Target, a PEGA domain-containing protein from Myxococcota: MTGKLALASLLLTAACAGPARVRVQFAGAPPEALVTVDDRYIGKLGRLQKAGGIELPEGTHRVTVEAVGFFPHDQLVEVSAEAPPPPVQVELEAIPD

Starting binder, a nanobody: EVKLVESGGGLVQPGGSLRLSCAASGSVSGIVVRGWYRQTPGKQRDLVADIDSNGYIDYGDSVKGRFTISRDNTKNTVYLQMNSLKPEDTAVYYCYGIIRRGLEYWGQGTQVTVSS

Predicted structure:
């Protein structure tokens, strides 16, 4: 019976490690648009773009972008360290008068 | 629910000053942006100034250097100091507050008239 090899494969990784954090970049217009992630206000679109984005844990995040006079934008973003998402690109559509 | 009440508008001569106030009451802890837009007849509302919960301040191009936004969190109030007023600053000034997507609050508006 070769149980020492099976036991060597049981050398535990750090199971308590938190989710990996991934930088998510933003781009688009208008720069004053407000960006919310998971119902938490993060900042204005233009300022987030200039800052190089924000770090988010791995998983699915709801990104909302809105500005006065524009239709809001809402999307789900899948965040993965192995396949980081492309920049979140949002061009808001103006509400006609 | 949030209620916003503007005060401080009125008639002033060119070169004069006014200070607008916007007091917030109700469920105010979630407000992430507060500020002022203005509207002249036949035009869209234009940003005058706002301040976000991160402390970033933005001004409309036409008011930079003349207007100053500030806040007093103990009174849940934002202020707009308007100096060097011009006839083109004549408008209805609306304060606003945003809690989250789709939950925006606007005051009733206060008239500012800059005229000889």
């Amino acid at each position: 019976m070769t149980g020492k090899l099976a036991l060597a494969s049981l050398l535990l990784t750090a199971a308590c490690a938190g989710p990996a954090r991934v930088r998510v970049q933003f781009a688009g217009a208008p720069p004053e648009a407000l960006v919310t992630v998971d119902d938490r206000y993060i900042g204005k679109l233009g300022r987030l773009q200039k800052a190089g984005g924000i770090e988010l844990p791995e998983g699915t995040h709801r990104v909302t972008v809105e500005a006065v006079g524009f239709f809001p934008h809402d999307q789900l973003v899948e965040v993965s360290a192995e396949a980081p998402p492309p920049p979140v690109q949002v061009e808001l559509e103006a509400i006609p008068d | 629910e949030v209620k916003l009440v503007e005060s401080g508008g009125g008639l002033v001569q060119p070169g004069g000053s006014l200070r607008l106030s916007c007091a917030a009451s109700g469920s105010v802890s979630g407000i992430v942006v507060r500020g002022w837009y203005r509207q002249t007849p036949g035009k869209q509302r234009d940003l005058v100034a706002d301040i976000d919960s991160n402390g970033y301040i933005d001004y409309g191009d036409s008011v930079k250097g003349r207007f100053t936004i500030s806040r007093d969190n103990t009174k849940n109030t934002v202020y707009l100091q308007m100096n060097s007023l011009k006839p083109e600053d004549t408008a209805v000034y609306y304060c606003y507050g945003i809690i989250r997507r789709g939950l925006e609050y606007w005051g009733q508006g206060t008239q500012v008239t800059v005229s000889s």

The site is a set of target strands carrying Leu34, Tyr41, Lys44 and Glu66, plus Arg47 on a helix. All three nanobody CDR loops reach it. Numbering runs sequentially along each chain, without an antibody scheme. Every structure and outcome here is computed, and none has been checked by experiment.

## Step 1: Two acids

Binder Asp58 in CDR2 forms salt bridges with target Lys44 and Arg47. Arg101 in CDR3 lies against target Glu66, near the like-charged Arg62. What do Asp58→Glu and Arg101→Glu do together?

Result: The pair ranks lower, with no reliable docking. Either mutation could be responsible.

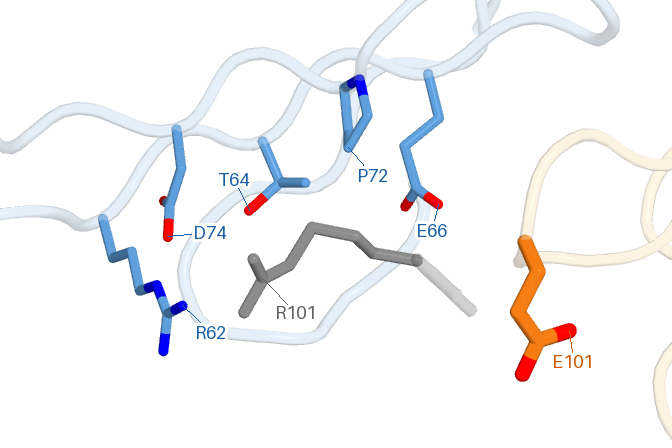
Arg101→Glu near target Arg62, Thr64 and Glu66, with the old side chain gray, the new one orange and target residues blue. Throughout, dashed lines are the polar contacts of just the one model drawn; the description keeps to bonds found in a majority of the models.

## Step 2: An amide at 58

Can Asp58→Gln maintain the link to target Lys44 and Arg47?

Result: It is predicted to be strongly deleterious, leaving the placement uncertain. An uncharged amide cannot form salt bridges, which probably matters between two basic residues.

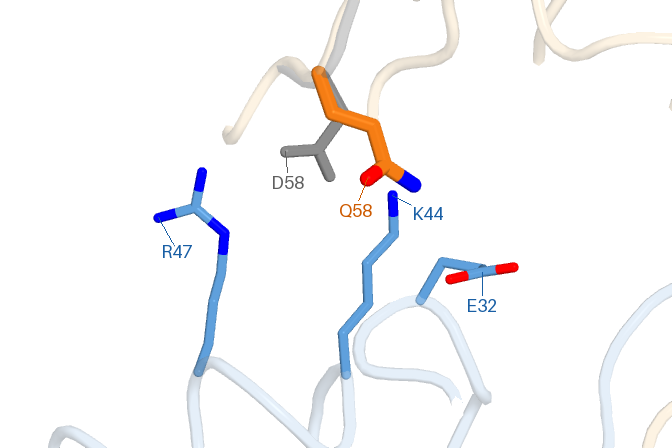
Asp58→Gln laid onto the earlier pose, near target Lys44 and Arg47.

## Step 3: Serine at 101

Arg101→Ser removes the charge near target Arg62 and the long chain touching Glu66. Is that a good trade?

Result: The model finds binding less likely and settles on no pose. Lost reach or charge may outweigh any relief from repulsion.

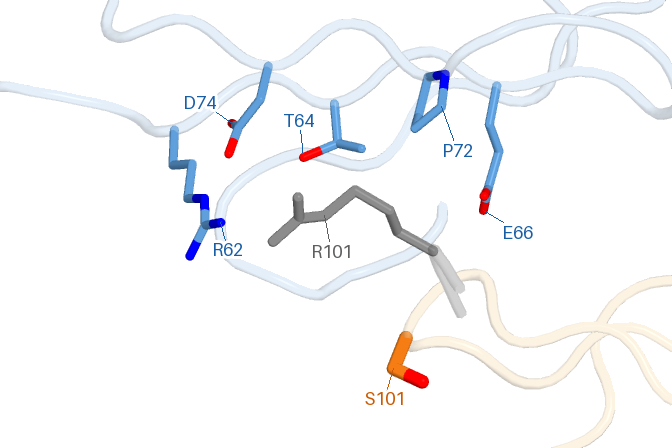
Arg101→Ser laid onto the earlier pose, near target Arg62 and Glu66.

## Step 4: Glutamine at 56

Binder Tyr56 in CDR2 rests on target Arg47. How does Tyr56→Gln fare?

Result: It is predicted to be neutral and is not kept. Glutamine also touches Arg47, so the ring seems dispensable.

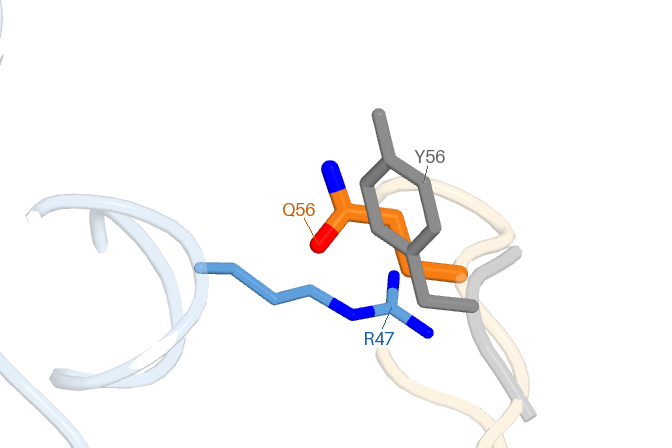
Tyr56→Gln beside target Arg47.

## Step 5: Glycine at 52

Binder Asp52 in CDR2 touches and hydrogen-bonds to target Tyr41. What follows from Asp52→Gly?

Result: Predicted affinity falls sharply, and no dependable pose emerges. Glycine offers no side chain to accept that bond and may loosen the loop.

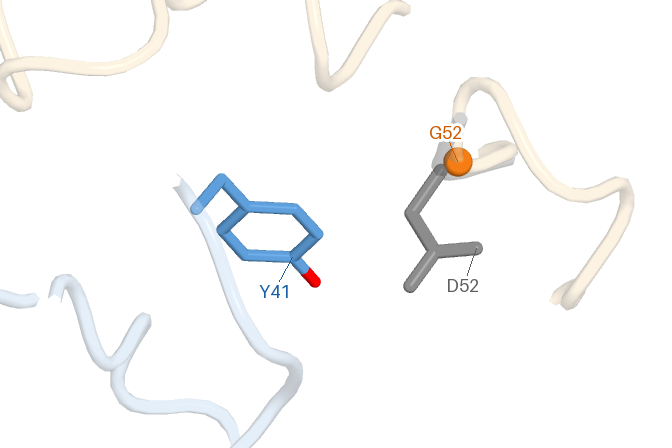
Asp52→Gly laid onto the earlier pose, near target Tyr41.

## Step 6: Two CDR3 swaps

Binder Ile98 touches target Leu34, and Arg101 touches Glu66. What about Ile98→Val with Arg101→Lys?

Result: The ranking barely moves, so the current lead stays. Valine still meets target Leu34, while lysine lies against Asp39. Preserving hydrophobicity and charge apparently suffices.

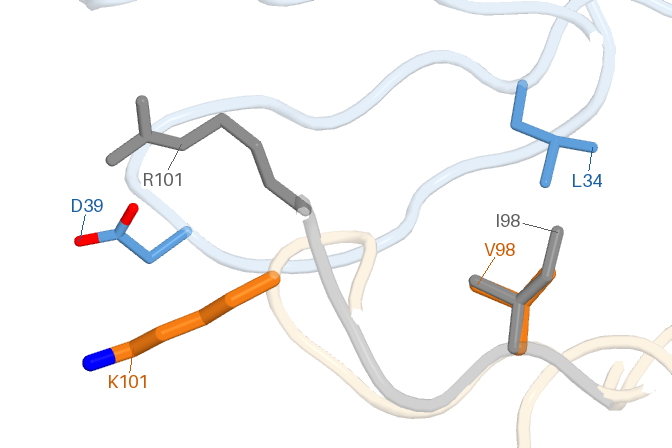
Ile98→Val and Arg101→Lys near target Leu34 and Asp39, with the old binder laid onto the new pose.

## Step 7: Positions 32 and 52

Binder Val32 in CDR1 and Asp52 both contact target Tyr41. Do Val32→Lys and Asp52→Glu suit that ring?

Result: The variant ranks lower and cannot be placed confidently. Either longer side chain might disturb the fit.

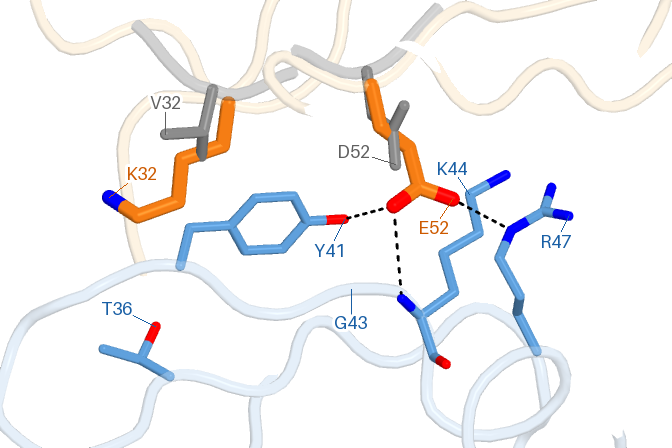
Val32→Lys and Asp52→Glu near target Tyr41 and Lys44.

## Step 8: Glycine at 58

Asp58→Gly removes the side chain bridging target Lys44 and Arg47. How does the complex respond?

Result: The mutation is predicted to be deleterious, with docking unresolved. Together with steps 1 and 2, this suggests that aspartate's charge, and perhaps its length, matter here.

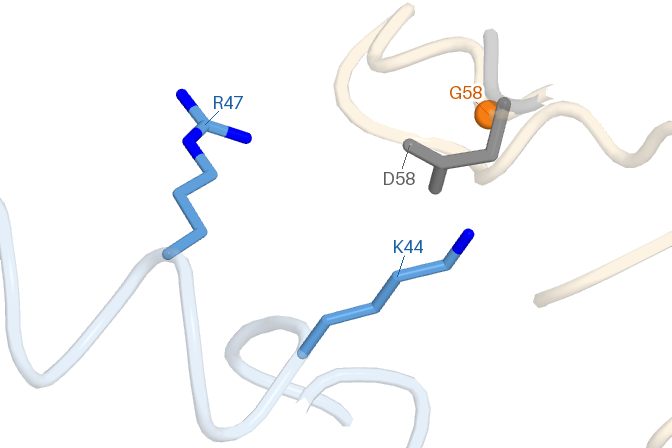
Asp58→Gly near target Lys44 and Arg47.

## Step 9: Tryptophan at 98

Binder Ile98 touches only target Leu34. What happens with the much larger Ile98→Trp?

Result: Predicted affinity rises sharply, making this the current lead. Tryptophan spans target Leu34, Tyr41 and Glu66 and hydrogen-bonds to Glu66, probably filling space that isoleucine leaves open. The pose shifts: binder Val33 gains target Tyr41 and the framework adds contacts, although binder Asp58 loses its bridge to Arg47.

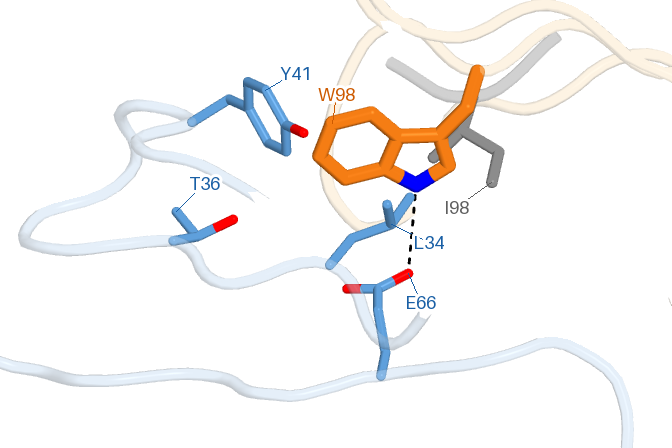
Ile98→Trp among target Leu34, Tyr41 and Glu66.

## Step 10: Methionine at 50

Binder Asp50 in CDR2 forms a salt bridge with target Lys44. Can Asp50→Met substitute hydrophobic contact?

Result: It ranks far below the current lead. The nanobody docks differently, with methionine on target Tyr41 and Ile42. The lost bridge plausibly helps set the orientation.

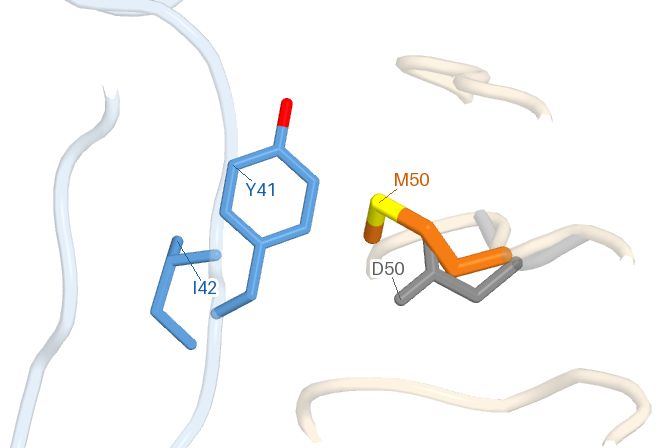
Asp50→Met near target Tyr41 and Ile42, with the old binder laid onto the new pose.

## Step 11: Positions 33 and 56

Binder Val33 in CDR1 sits against target Leu34 and Tyr41. Tyr56 touches Arg47, and its backbone hydrogen-bonds to Lys44. What do Val33→Arg and Tyr56→Asn bring?

Result: Binding becomes much less likely, by the model, and no trustworthy pose appears. A long, charged residue may fit badly against Leu34, but this pair alone cannot assign blame.

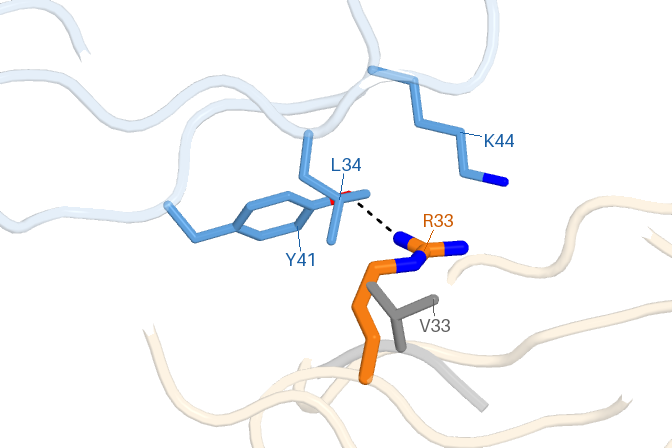
Val33→Arg near target Leu34, Tyr41 and Lys44.

## Step 12: Asparagine at 56

Binder Tyr56 contacts target Lys44 and Arg47. What does Tyr56→Asn do by itself?

Result: It ranks level with the current lead, which stays. Asparagine keeps the Arg47 contact but loses the backbone bond, while binder Asp58 regains its Arg47 bridge. This points to Val33→Arg as the problem in step 11.

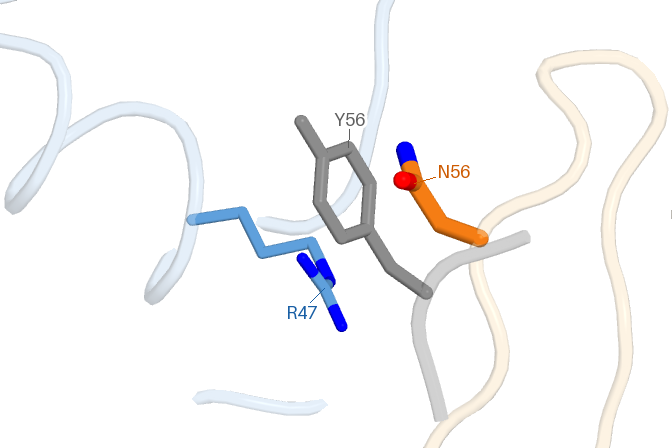
Tyr56→Asn beside target Arg47.

## Step 13: Tyrosine at 50

Can Asp50→Tyr stand in for the salt bridge to target Lys44?

Result: Predicted affinity drops steeply. Tyrosine touches target Lys44 and Glu32 and hydrogen-bonds to the Glu32 backbone, while binder Val33 loses Tyr41. As with methionine, bulk seems a poor replacement for charge.

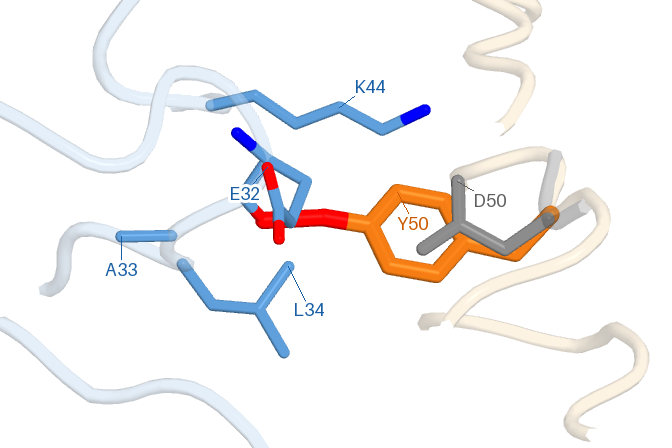
Asp50→Tyr near target Glu32 and Lys44.

## Step 14: Positions 56 and 98

Binder Tyr56 lies on target Arg47, and Trp98 spans Leu34, Tyr41 and Glu66. How do Tyr56→Trp and Trp98→Val compare?

Result: The pair is predicted to be strongly deleterious. Trp56 touches target Gly43 and Arg47, but Val98 reaches only Leu34, and the pose shifts. Undoing the gains of step 9 is the likelier cause, though neither mutation is isolated.

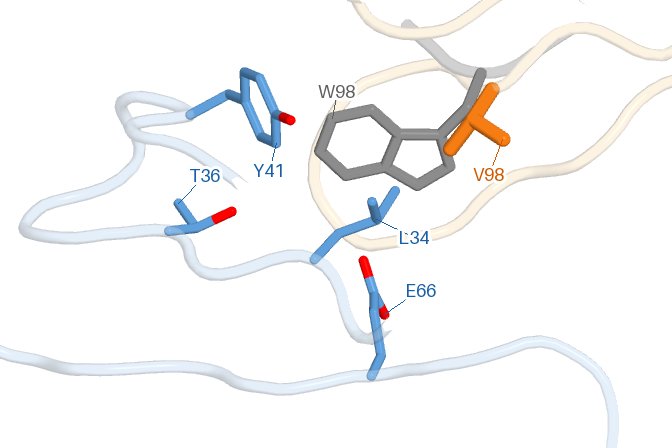
Trp98→Val near target Leu34, Tyr41 and Glu66.

## Step 15: Aspartate at 56

Binder Tyr56 touches target Arg47 and bonds to Lys44 through its backbone. What does Tyr56→Asp change?

Result: It is predicted to be beneficial and becomes the current lead. Aspartate retains both contacts and adds a salt bridge to Arg47, which binder Asp58 also bridges again. Since the similarly sized asparagine is neutral, charge probably explains the gain.

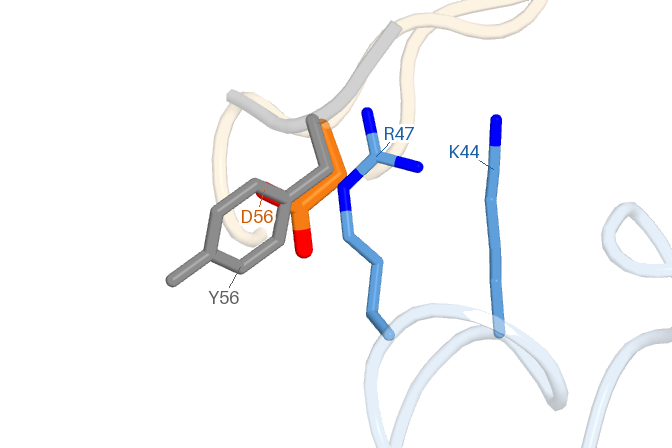
Tyr56→Asp beside target Lys44 and Arg47.

## Step 16: Positions 98 and 104

Binder Trp98 covers target Leu34, Tyr41 and Glu66, hydrogen-bonding to the last. Glu104 in CDR3 has no consistent partner. What comes of Trp98→Phe with Glu104→Tyr?

Result: The variant ranks higher and takes over as the current lead. Phenylalanine covers the same residues, while Tyr104 supplies a hydrogen bond to target Glu66 and touches Val68. Binder Arg101 now forms a salt bridge with target Asp39. The rings seem to share the work, so neither gets sole credit.

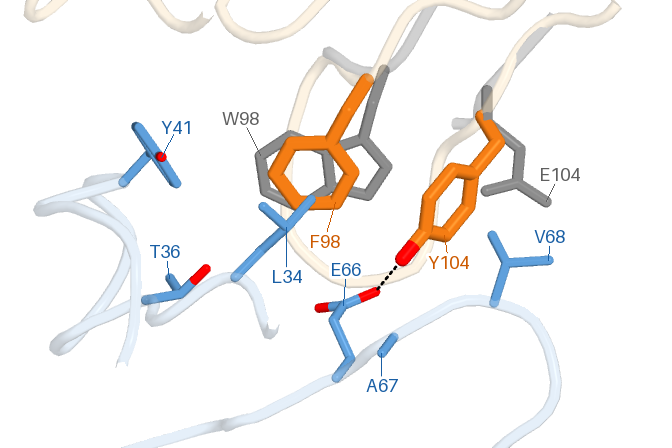
Trp98→Phe and Glu104→Tyr near target Leu34, Tyr41, Glu66 and Val68.

## Step 17: Positions 50 and 98

Binder Asp50 pairs with target Lys44, and Phe98 contacts Leu34, Tyr41 and Glu66. How do Asp50→Gln and Phe98→Tyr fare?

Result: Predicted affinity falls. Gln50 touches Lys44 without a salt bridge, though binder Asp52 forms one. Tyr98 hydrogen-bonds to target Glu66 but trades Tyr41 for Thr36. Either loss could contribute, and the first fits steps 10 and 13.

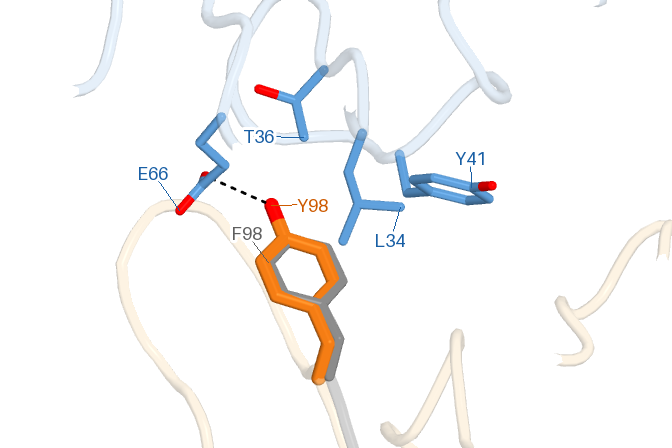
Phe98→Tyr near target Leu34, Thr36, Tyr41 and Glu66.

## Step 18: Histidine at 54

Binder Asn54 in CDR2 hydrogen-bonds to the backbone of target Ile42. Does Asn54→His make a difference?

Result: The prediction is essentially unchanged, and asparagine stays. Histidine makes the same bond, which may be all this position needs.

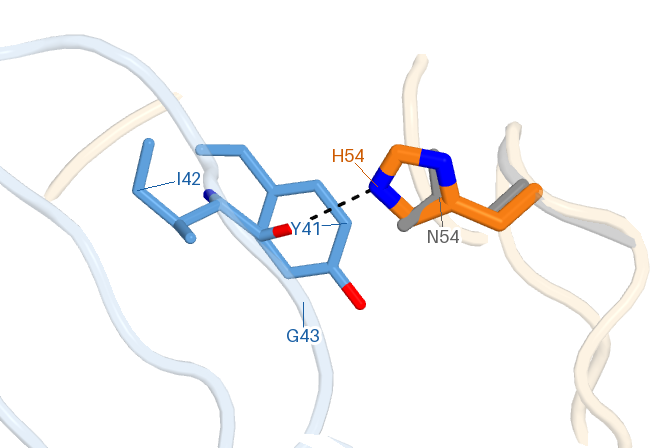
Asn54→His near target Tyr41, Ile42 and Gly43.

## Step 19: Isoleucine at 33

Binder Val33 nestles against target Leu34 and Tyr41. What does one extra carbon, Val33→Ile, do?

Result: The design ranks far lower, without a credible pose. No new contacts are available to explain this, but, as with arginine, crowding is plausible.

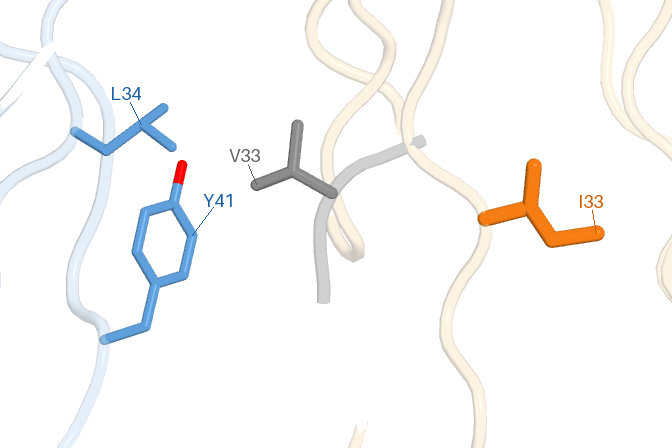
Val33→Ile laid onto the earlier pose, near target Leu34 and Tyr41.

## The final design

The best design comes from step 16 and carries Tyr56→Asp, Ile98→Phe and Glu104→Tyr. It ranks far above the start, with a confidently predicted interface.

Final sequence: EVKLVESGGGLVQPGGSLRLSCAASGSVSGIVVRGWYRQTPGKQRDLVADIDSNGDIDYGDSVKGRFTISRDNTKNTVYLQMNSLKPEDTAVYYCYGFIRRGLYYWGQGTQVTVSS

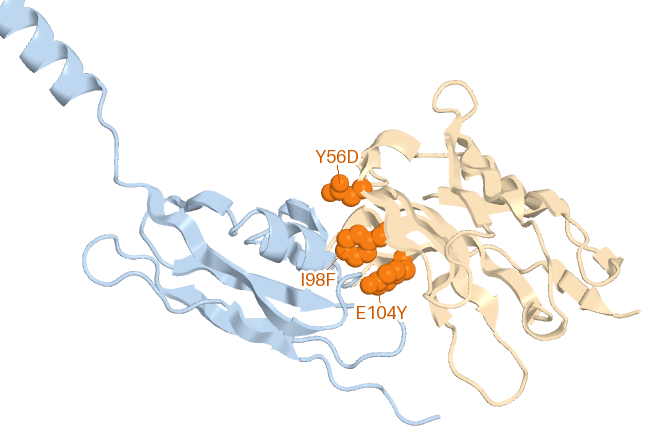
The final complex, with the target pale blue, the binder pale orange and side chains that differ from the start as orange spheres.

## What this target wants

The predictions favor aspartates at binder positions 50, 56 and 58, facing target Lys44 and Arg47. They also favor tryptophan or phenylalanine at binder position 98, spanning target Leu34, Tyr41 and Glu66. Phenylalanine does best in the company of binder Tyr104, which bonds to Glu66.

Around these anchors, the model prefers binder Val33 kept small, Asp52 bonded to target Tyr41, a hydrogen-bonding residue at 54 and a long, basic side chain at 101. It disfavors removing the charge at 50 or 58, stripping the side chain from 52, enlarging 33, and shrinking 98 or 101 to a small residue.